# Side-chain substitutions in a nanobody against an ABM domain protein

The target was an ABM domain-containing protein from Actinomycetes.

Target sequence: MSFVVVARYRVRPGATDQVLALLDEMAAASRKEPGNRRYRVHQGVEDPRTVVLYEEYDSEADFTAHCASDHFRRLVLEGVVPLLESRDVVRLDPREEVTA

Starting nanobody, numbered sequentially along its chain: QVQLQESGGGLVQPGGSLRLSCAASGDTSGLYEMGWYRQSPGKQRELVATIDGDGKEYHVYSVKGRFTISRENAKNAWYLQMNSLKPEDTGVYYCHAFGYYRVASWGQGTQVTVSS

Folding the sequences together gives this model.
């Protein structure tokens, strides 16, 4: 069973391109983590300063390891967070699909 | 939701010390990492120090050896001990949680002024 994280960033005026570049690098680094299944960056259609991340891990412990990584500190904590007005992070358990 | 309040700022001479506090209230479960940031007038907000859920500390080069981040579990509080303060340490200091599952935005911060 996977562990899902959705993060919504409200980027400061004028900082969106810089944040997206940092997140592209973050996505590449995150996909190399043994427990990361997916890391996708999305930009808002109506408001380009809205940036949404979809992240998927093998377990909650793998998300904890992701947050403790050197690339998270360098790219997110040092790079992205100072450029945000706000962030909203939701941790999610996927619902089981009802399919044929 | 977690509410964070910064305190402990003030006016101090070069070489002096201050201890900043970040008090958390509300739902503090799941906090993985807490960071102190600062913003000098006319400059971008910058990371100063972090502490993770295991207590592992990181300090940026400009404050390494002078500042110490710590956590007091019994009080749901984090601290930044600032020693050997320099004029370039002047700014508004903010705490910010990263393992938090709710909206996190910047608060008012606490002013630190280092001048003779």
């Amino acid at each position: 069973m996977s562990f899902v994280v959705v993060a919504r960033y409200r980027v400061r005026p004028g900082a969106t391109d810089q944040v997206l570049a940092l997140l592209d690098e973050m996505a590449a680094a995150s996909r190399k983590e043994p427990g990361n299944r997916r890391y996708r960056v999305h930009q808002g259609v109506e408001d380009p300063r809205t940036v949404v991340l979809y992240e998927e891990y093998d377990s909650e412990a793998d998300f904890t390891a992701h947050c403790a990584s050197d690339h998270f500190r360098r790219l997110v904590l040092e790079g992205v967070v100072p450029l945000l007005e706000s962030r909203d992070v939701v941790r999610l358990d996927p619902r089981e699909e009802v399919t044929a | 939701q977690v509410q964070l309040q910064e305190s402990g700022g003030g006016l101090v001479q070069p070489g002096g010390s201050l201890r900043l506090s970040c008090a958390a209230s509300g739902d503090t479960s799941g906090l993985y990492e807490m960071g102190w940031y600062r913003q000098s007038p006319g400059k971008q907000r910058e990371l100063v120090a972090t502490i993770d859920g295991d207590g592992k500390e990181y300090h940026v080069y400009s404050v390494k050896g002078r500042f110490t981040i710590s956590r007091e579990n019994a009080k749901n509080a984090w601290y930044l001990q600032m020693n050997s303060l320099k004029p370039e340490d002047t700014g508004v200091y903010y705490c910010h949680a990263f393992g938090y599952y709710r909206v996190a935005s910047w608060g008012q911060g606490t002013q630190v002024t280092v001048s003779s």

All structures and binding effects here were computed rather than measured, and may be mistaken.

1. Y32F with S105D ranked worse than the starting design, which remained the baseline. Binder position 32, in CDR1, made no lasting contact with either ring. Position 105, in CDR3, only grazed target E85 and S86, before and after. An aspartate near E85 might have been repelled, but these faint contacts did not establish a cause.

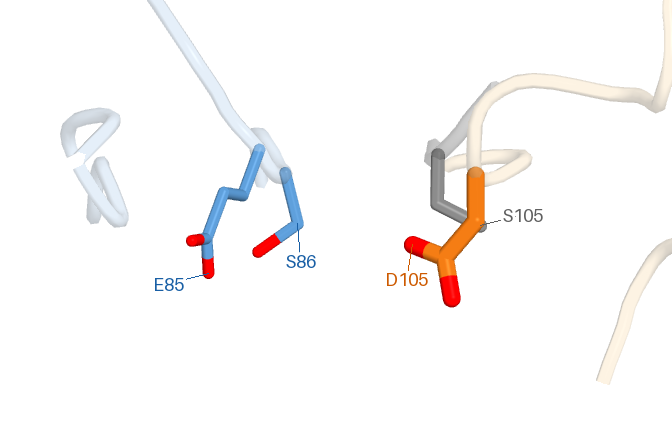
S105D is shown beside target E85 and S86, with the old side chain in gray, the new one in orange and target residues in blue. The close-ups each come from a single predicted structure, whose polar contacts are dashed; the text goes by what most predictions agree on, which may be fewer bonds.

2. Y101G with R102K, both in CDR3, was predicted to boost binding greatly and became the baseline. Binder Y101 had only skimmed the target strand from D88 to R91, whereas G101 formed a backbone-to-backbone hydrogen bond with target V89. Glycine's small size and flexibility plausibly let the loop settle against the strand. K102 stayed as peripheral as the arginine had been. Elsewhere, binder Q44 and H96 gained hydrogen bonds to target Q18 and R87, respectively. The contacts pointed toward the glycine, although neither substitution was tested alone.

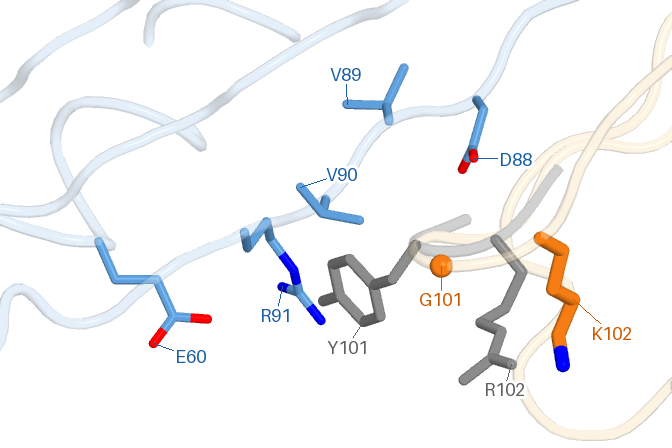
Y101G and R102K are shown with target D88, V89, V90 and R91.

3. The calculation strongly disfavored Y100G with G101T. Binder Y100 had rested against target F63, V89 and R91, a patch suited to a broad aromatic ring, and glycine hardly reached it. T101 leaned on target R91 but lost the backbone bond to V89. The salt bridge from binder E33 to target R87 also disappeared, as did the bonds just gained by Q44 and H96. Losing either the ring or the backbone pairing could have been costly.

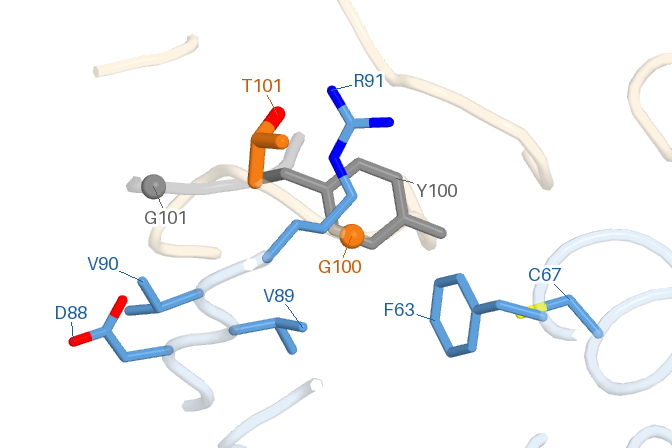
Y100G and G101T are shown with target F63, V89 and R91.

4. H96N with Y100R was far less likely to bind, by the model. In the baseline, H96 of CDR3 lay against target V81 and hydrogen-bonded to R87, while Y100 covered its patch around target F63. The mutant could not be placed reliably, so its contacts were unknown. An arginine at 100 would have brought positive charge close to target R91, one possible drawback.

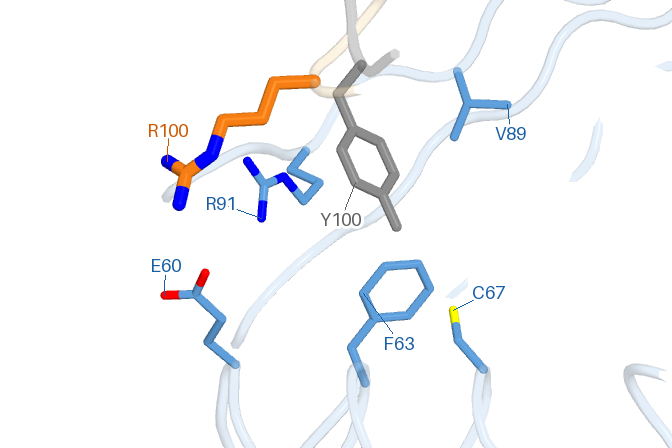
Y100R is overlaid on the earlier design's pose, near target E60, F63, V89 and R91.

5. Y58V with V103L underperformed badly in silico. Binder Y58, in CDR2, had laid its ring against target R73 and hydrogen-bonded to E78, while V103 of CDR3 touched target D88. No trustworthy docked arrangement emerged for this mutant either. Valine has neither tyrosine's reach nor its hydroxyl, which suggested a loss at the target helix, though the bulkier L103 may also have contributed.

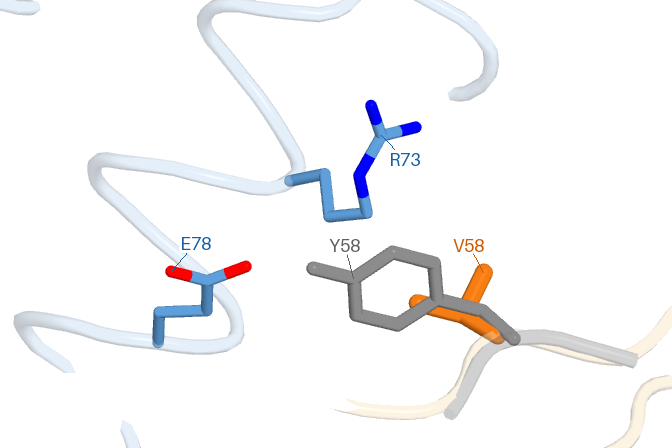
Y58V is overlaid on the earlier design's pose, beside target R73 and E78.

6. H96M with A104D, both in CDR3, ranked better and was carried forward as the baseline. Binder A104 had held target R87 only through the backbone. D104 kept that bond and added side-chain contact and a salt bridge, a natural match for a positively charged arginine. M96 gave up the histidine's bond to R87 and only brushed target V81.

Around them, binder F98 traded contact with target V89 for L77 and V81, and binder T50 gained a hydrogen bond to target R73. The binder's E33 salt bridge and Q44 hydrogen bond were lost. D104 thus appeared to take over as the charged partner of R87, though its effect could not be separated from that of M96.

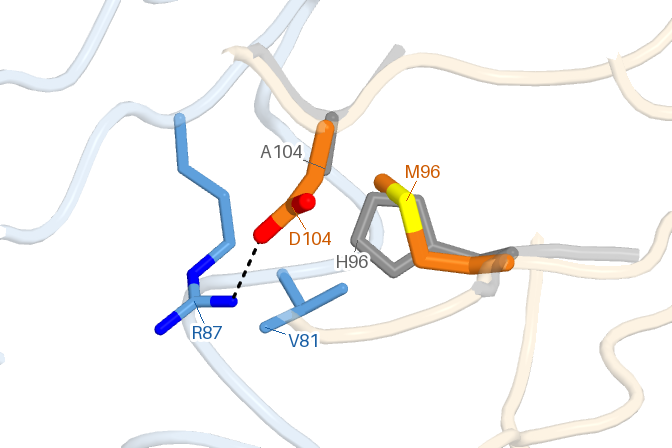
A104D and H96M are shown with target V81 and R87.

7. Y100L with G101S was predicted to diminish binding. Leucine still met target R91 but no longer covered F63 and V89, and serine lost the backbone bond to V89. Binder Y32 and E33 found contacts with target C67 and L77, respectively, but binder K56 came near the similarly charged target R73, and T50 lost its bond there. Hydrophobicity alone seemed a poor replacement for the ring at 100, and serine, like threonine earlier, did not preserve the pairing seen with G101.

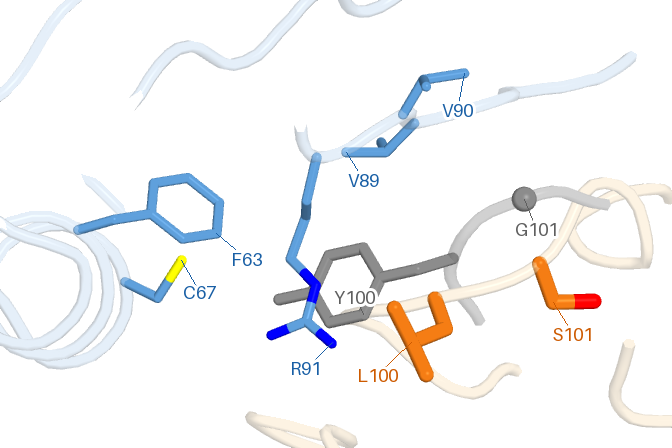
Y100L and G101S are shown with target F63, V89 and R91.

8. Y100S with V103P ranked far below the baseline. The short serine made only glancing contact with target V89 and R91, and proline loosened the contact that V103 had made with target D88. The nanobody also sat differently, with F98 leaving target V81 and framework W106 losing its hydrogen bond to the backbone of target L84. Proline restricts the main chain and may have distorted this strand-bound stretch of CDR3, adding to the loss of the ring.

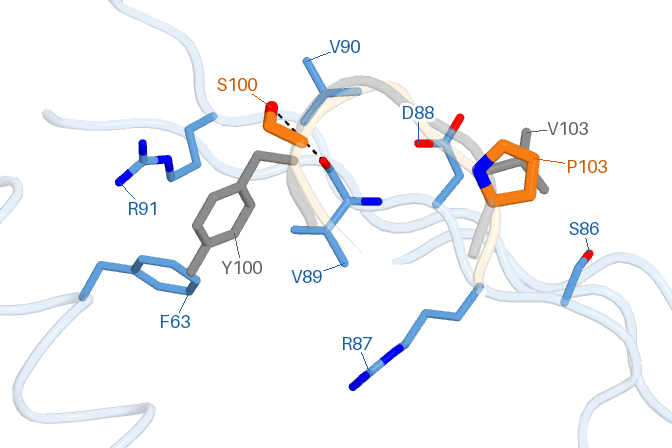
Y100S and V103P are shown with target F63, R87, D88, V89 and R91.

9. The pair E33Q and Y100Q was disfavored by the calculation, despite making new contacts. Binder E33, in CDR1, had been at the fringe of the interface, whereas Q33 hydrogen-bonded to the backbone of target C67 and touched L77. Q100 lay along target R91 and hydrogen-bonded to it, but left F63 and V89. The backbone of binder A97 gained a bond to target R87, while T50 lost its bond to R73. The added polar contacts apparently did not repay the lost aromatic packing.

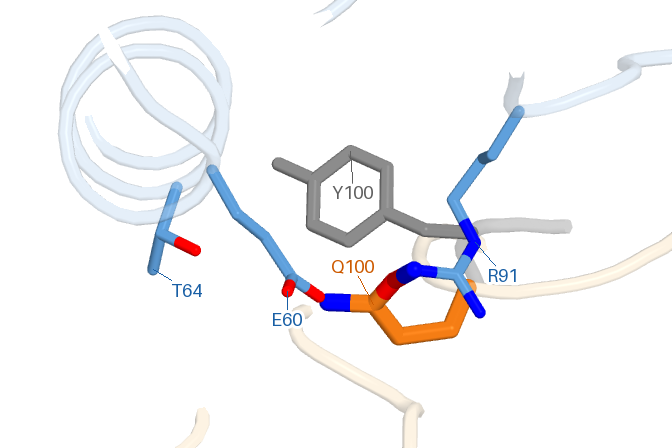
Y100Q is shown near target E60, T64 and R91, with the old binder overlaid on the new pose.

10. Y32I with Y100G was predicted to diminish binding sharply. Binder Y32 had just brushed target R87, and I32 instead nestled against target C67, but G100 retained only a faint contact with R91. The nanobody moved on the target, pulling F98 off target V81 and R87 and breaking the bond between G101 and target V89. This suggested that Y100 helped hold its CDR3 neighbors in place, although I32 could also have driven the movement.

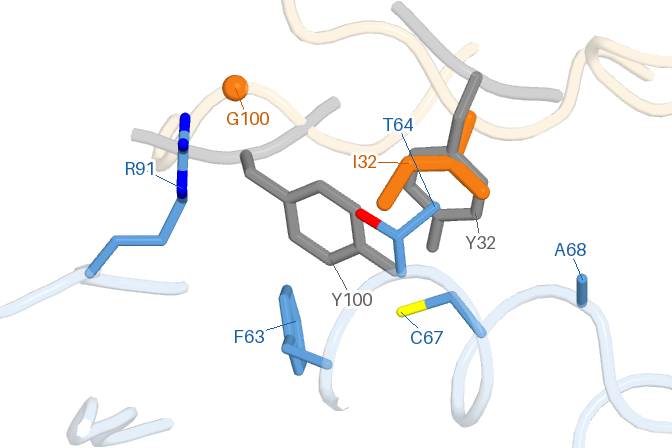
Y100G and Y32I are shown with target F63, C67 and R91, with the old binder overlaid on the new pose.

11. By the model, T50P with F98M was much less likely to bind. Proline removed the hydrogen bond from T50, in CDR2, to target R73. Binder F98 had spanned target L77, V81 and R87, and the slimmer methionine missed V81. Binder E33 gained contact with L77, but Y58 lost its bond to target E78, Y100 left target V89, and W106 lost its bond to target L84. Such scattered losses could have reflected a poorer fit at 98, a backbone strained by proline, or both.

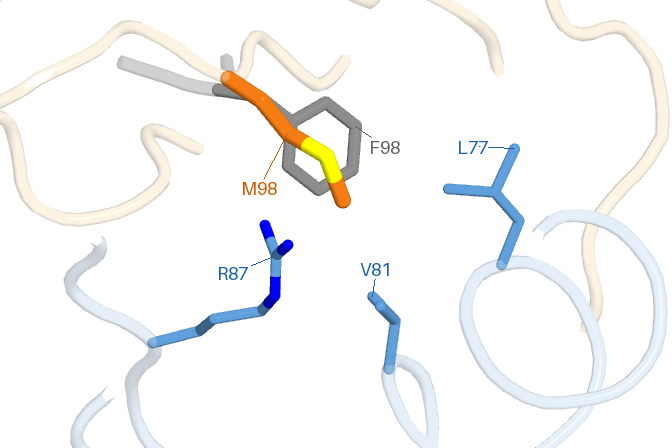
F98M is shown with target L77, V81 and R87.

12. F98L with Y100G fell far behind the baseline in silico. Leucine kept only target L77 from the phenylalanine's partners, and G100 had no persistent contact. Binder D104, although unchanged, lost its salt bridge and packing with target R87, and T50 lost its bond to R73. The two rings may therefore have supported neighboring interactions as well as covering target surface themselves.

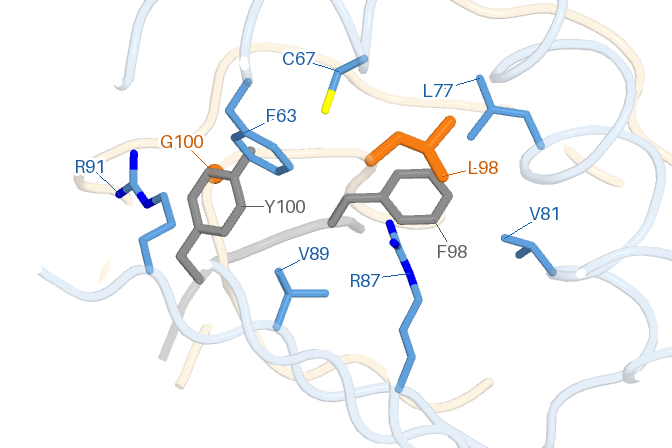
F98L and Y100G are shown with target F63, L77, V81, R87, V89 and R91.

13. F98D with D104T ranked much worse. D98 lost the hydrophobic contacts with target L77 and V81 and merely grazed R87 and V89. T104 preserved the backbone bond to R87 but not the salt bridge or side-chain packing. In effect, the negative charge had moved from 104 to 98, where it formed no replacement bridge and probably suited the nonpolar surroundings poorly.

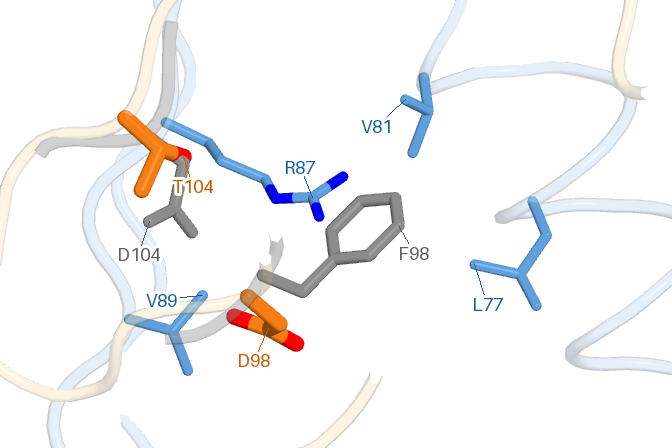
D104T and F98D are shown with target L77, V81, R87 and V89.

14. F98E with S105L was heavily disfavored by the calculation. Binder S105 had made only light contact with target E85 and S86, whereas F98 sat between the target's helix and strand. The model found no dependable placement for the mutant, leaving no new contacts to inspect. Putting a carboxylate beside target L77 and V81 was the more evident liability, but the leucine could not be ruled out.

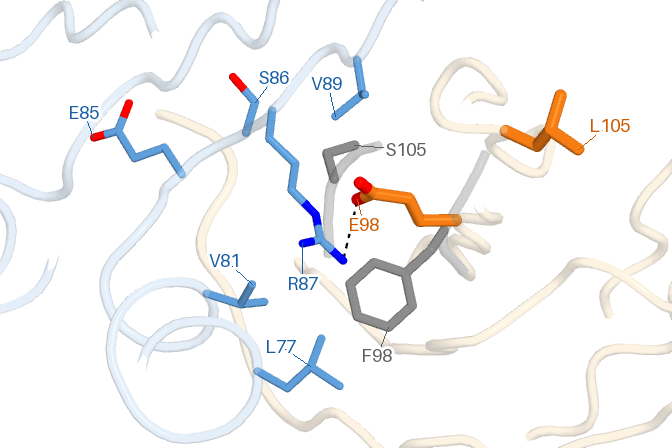
F98E and S105L are shown with target L77, V81, E85, S86 and R87.

15. E57T with K102R outperformed the baseline in silico and replaced it. Position 57, in CDR2, had no regular contact in either form, and the restored R102 stayed at the margin of target R87, D88 and V89. Binder Y58 gained a hydrogen bond to target R73 as T50 lost its own, and binder S105 settled against target S86. The substituted residues' contacts did not explain the gain. Removing a negative charge next to Y58, which bound the acidic target E78, might have helped indirectly.

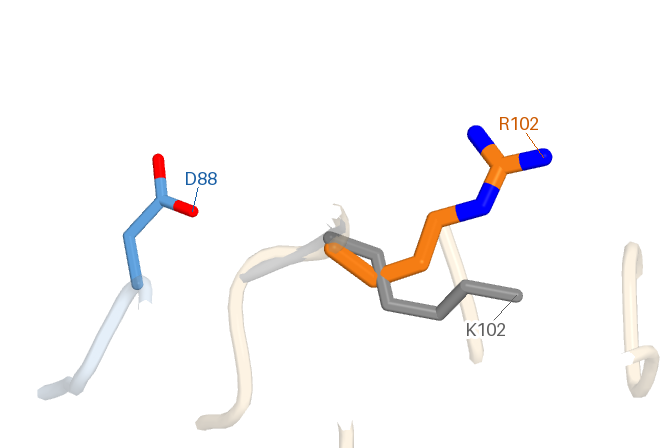
K102R is shown beside target D88.

16. Y58E with G99M was less likely to bind, according to the model. Glutamate still lay against target R73 but lost the tyrosine's hydrogen bonds to R73 and E78, and its charge may have been unwelcome near E78. In CDR3, G99 had bonded to target R87 through its backbone, whereas M99 lost that bond and only skimmed V89. Binder T50 regained its bond to R73, which evidently did not compensate.

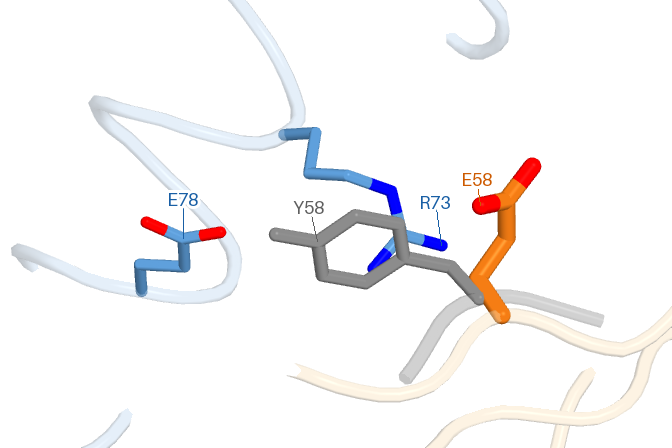
Y58E is shown with target R73 and E78.

17. A large drop in binding was predicted for G99D with Y100N. Aspartate, like methionine, lost the backbone bond to target R87, and asparagine kept only R91 from the tyrosine's patch. Binder Y32 reached target C67, but framework L47 left target L77, Y58 lost its bond to target E78, and F98 came away from R87. Altering these adjacent CDR3 residues seemed to loosen the fit well beyond the loop.

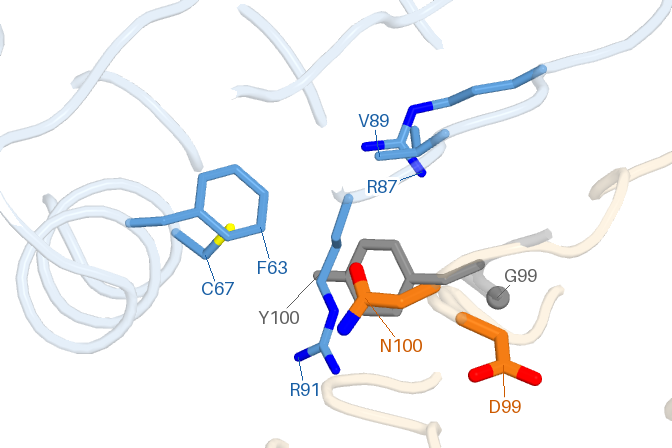
Y100N and G99D are shown with target F63, R87, V89 and R91.

18. F98L with G99I underperformed in silico. This time L98 lay against target R87 and V89, leaving L77 and V81, so leucine again failed to span the phenylalanine's site. I99 lost the backbone bond to R87, and binder S105 slipped off target S86. Every side chain tried at 99 had removed that bond, suggesting that the loop needed glycine's compactness or flexibility there.

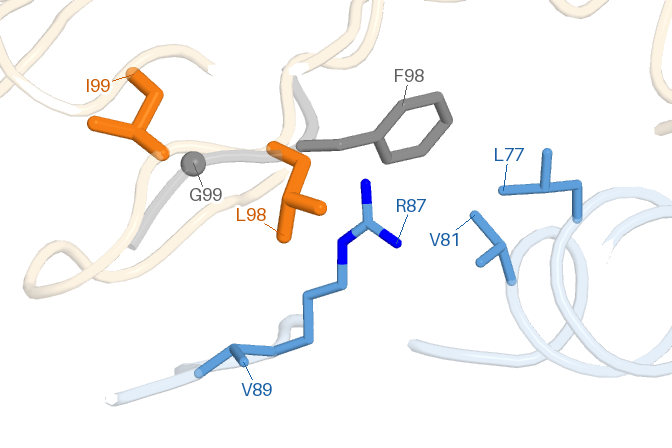
F98L and G99I are shown with target L77, V81, R87 and V89.

19. F98E with Y100I ranked far worse, and the baseline stood. Glutamate lost target L77 and V81 and made only marginal contact with F63, F72 and R87. Isoleucine, like leucine before it, held on to target R91 but not F63 or V89. Binder Y32 gained contacts with target T64 and C67, which apparently could not make up for the missing rings.

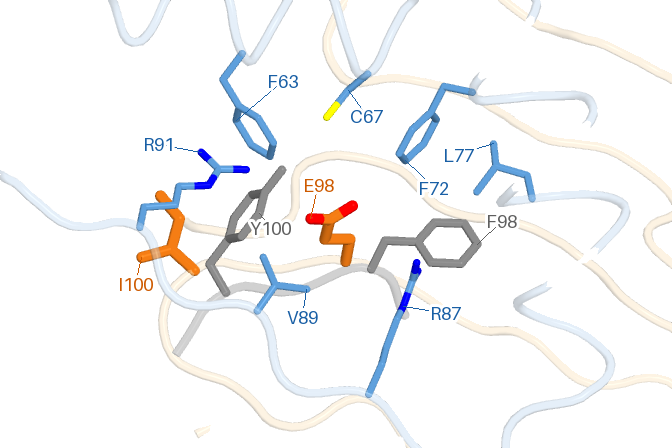
F98E and Y100I are shown with target F63, F72, L77, R87, V89 and R91.

The best design overall was mutant 15, which ranked far better than the start and had a confidently modelled interface. It carried E57T, H96M, Y101G and A104D, with position 102 back at its original arginine.

Final sequence: QVQLQESGGGLVQPGGSLRLSCAASGDTSGLYEMGWYRQSPGKQRELVATIDGDGKTYHVYSVKGRFTISRENAKNAWYLQMNSLKPEDTGVYYCMAFGYGRVDSWGQGTQVTVSS

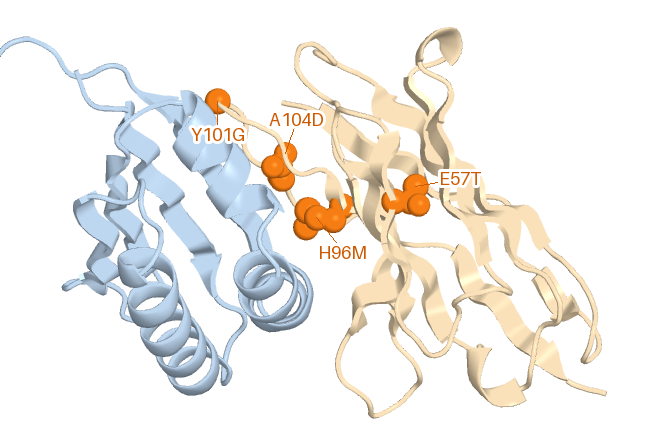
The final complex is shown with the target in pale blue, the binder in pale orange and the side chains that differ from the start as orange spheres.

Against this target, the predictions favored a CDR3 that followed the strand from S86 to R91. Binder F98 bridged target L77, V81 and R87, and Y100 covered target F63, V89 and R91. Glycines at 99 and 101 allowed backbone bonds to target R87 and V89, while D104 met R87 with both its backbone and its negative charge. Binder V103 and S105 rested against target D88 and S86, and position 102 accommodated lysine or arginine.

Along the target's helical surface, the favored design used Y58 to pack and hydrogen-bond at target R73 and E78. Framework Y37, L47 and W106 together covered target L77, E78, V81, P82 and E85, with Y37 and W106 also bonding to the target backbone. These framework residues were never varied.

The calculation disfavored mutants with nonaromatic residues at 58, 98 or 100, side chains added at 99 or 101, or proline at 50 or 103, and new peripheral contacts did not rescue them. Because substitutions always came in pairs, these preferences remained inferences. Taken together, the predictions favored keeping the aromatic rings and loop glycines and giving target R87 an acidic partner at binder position 104.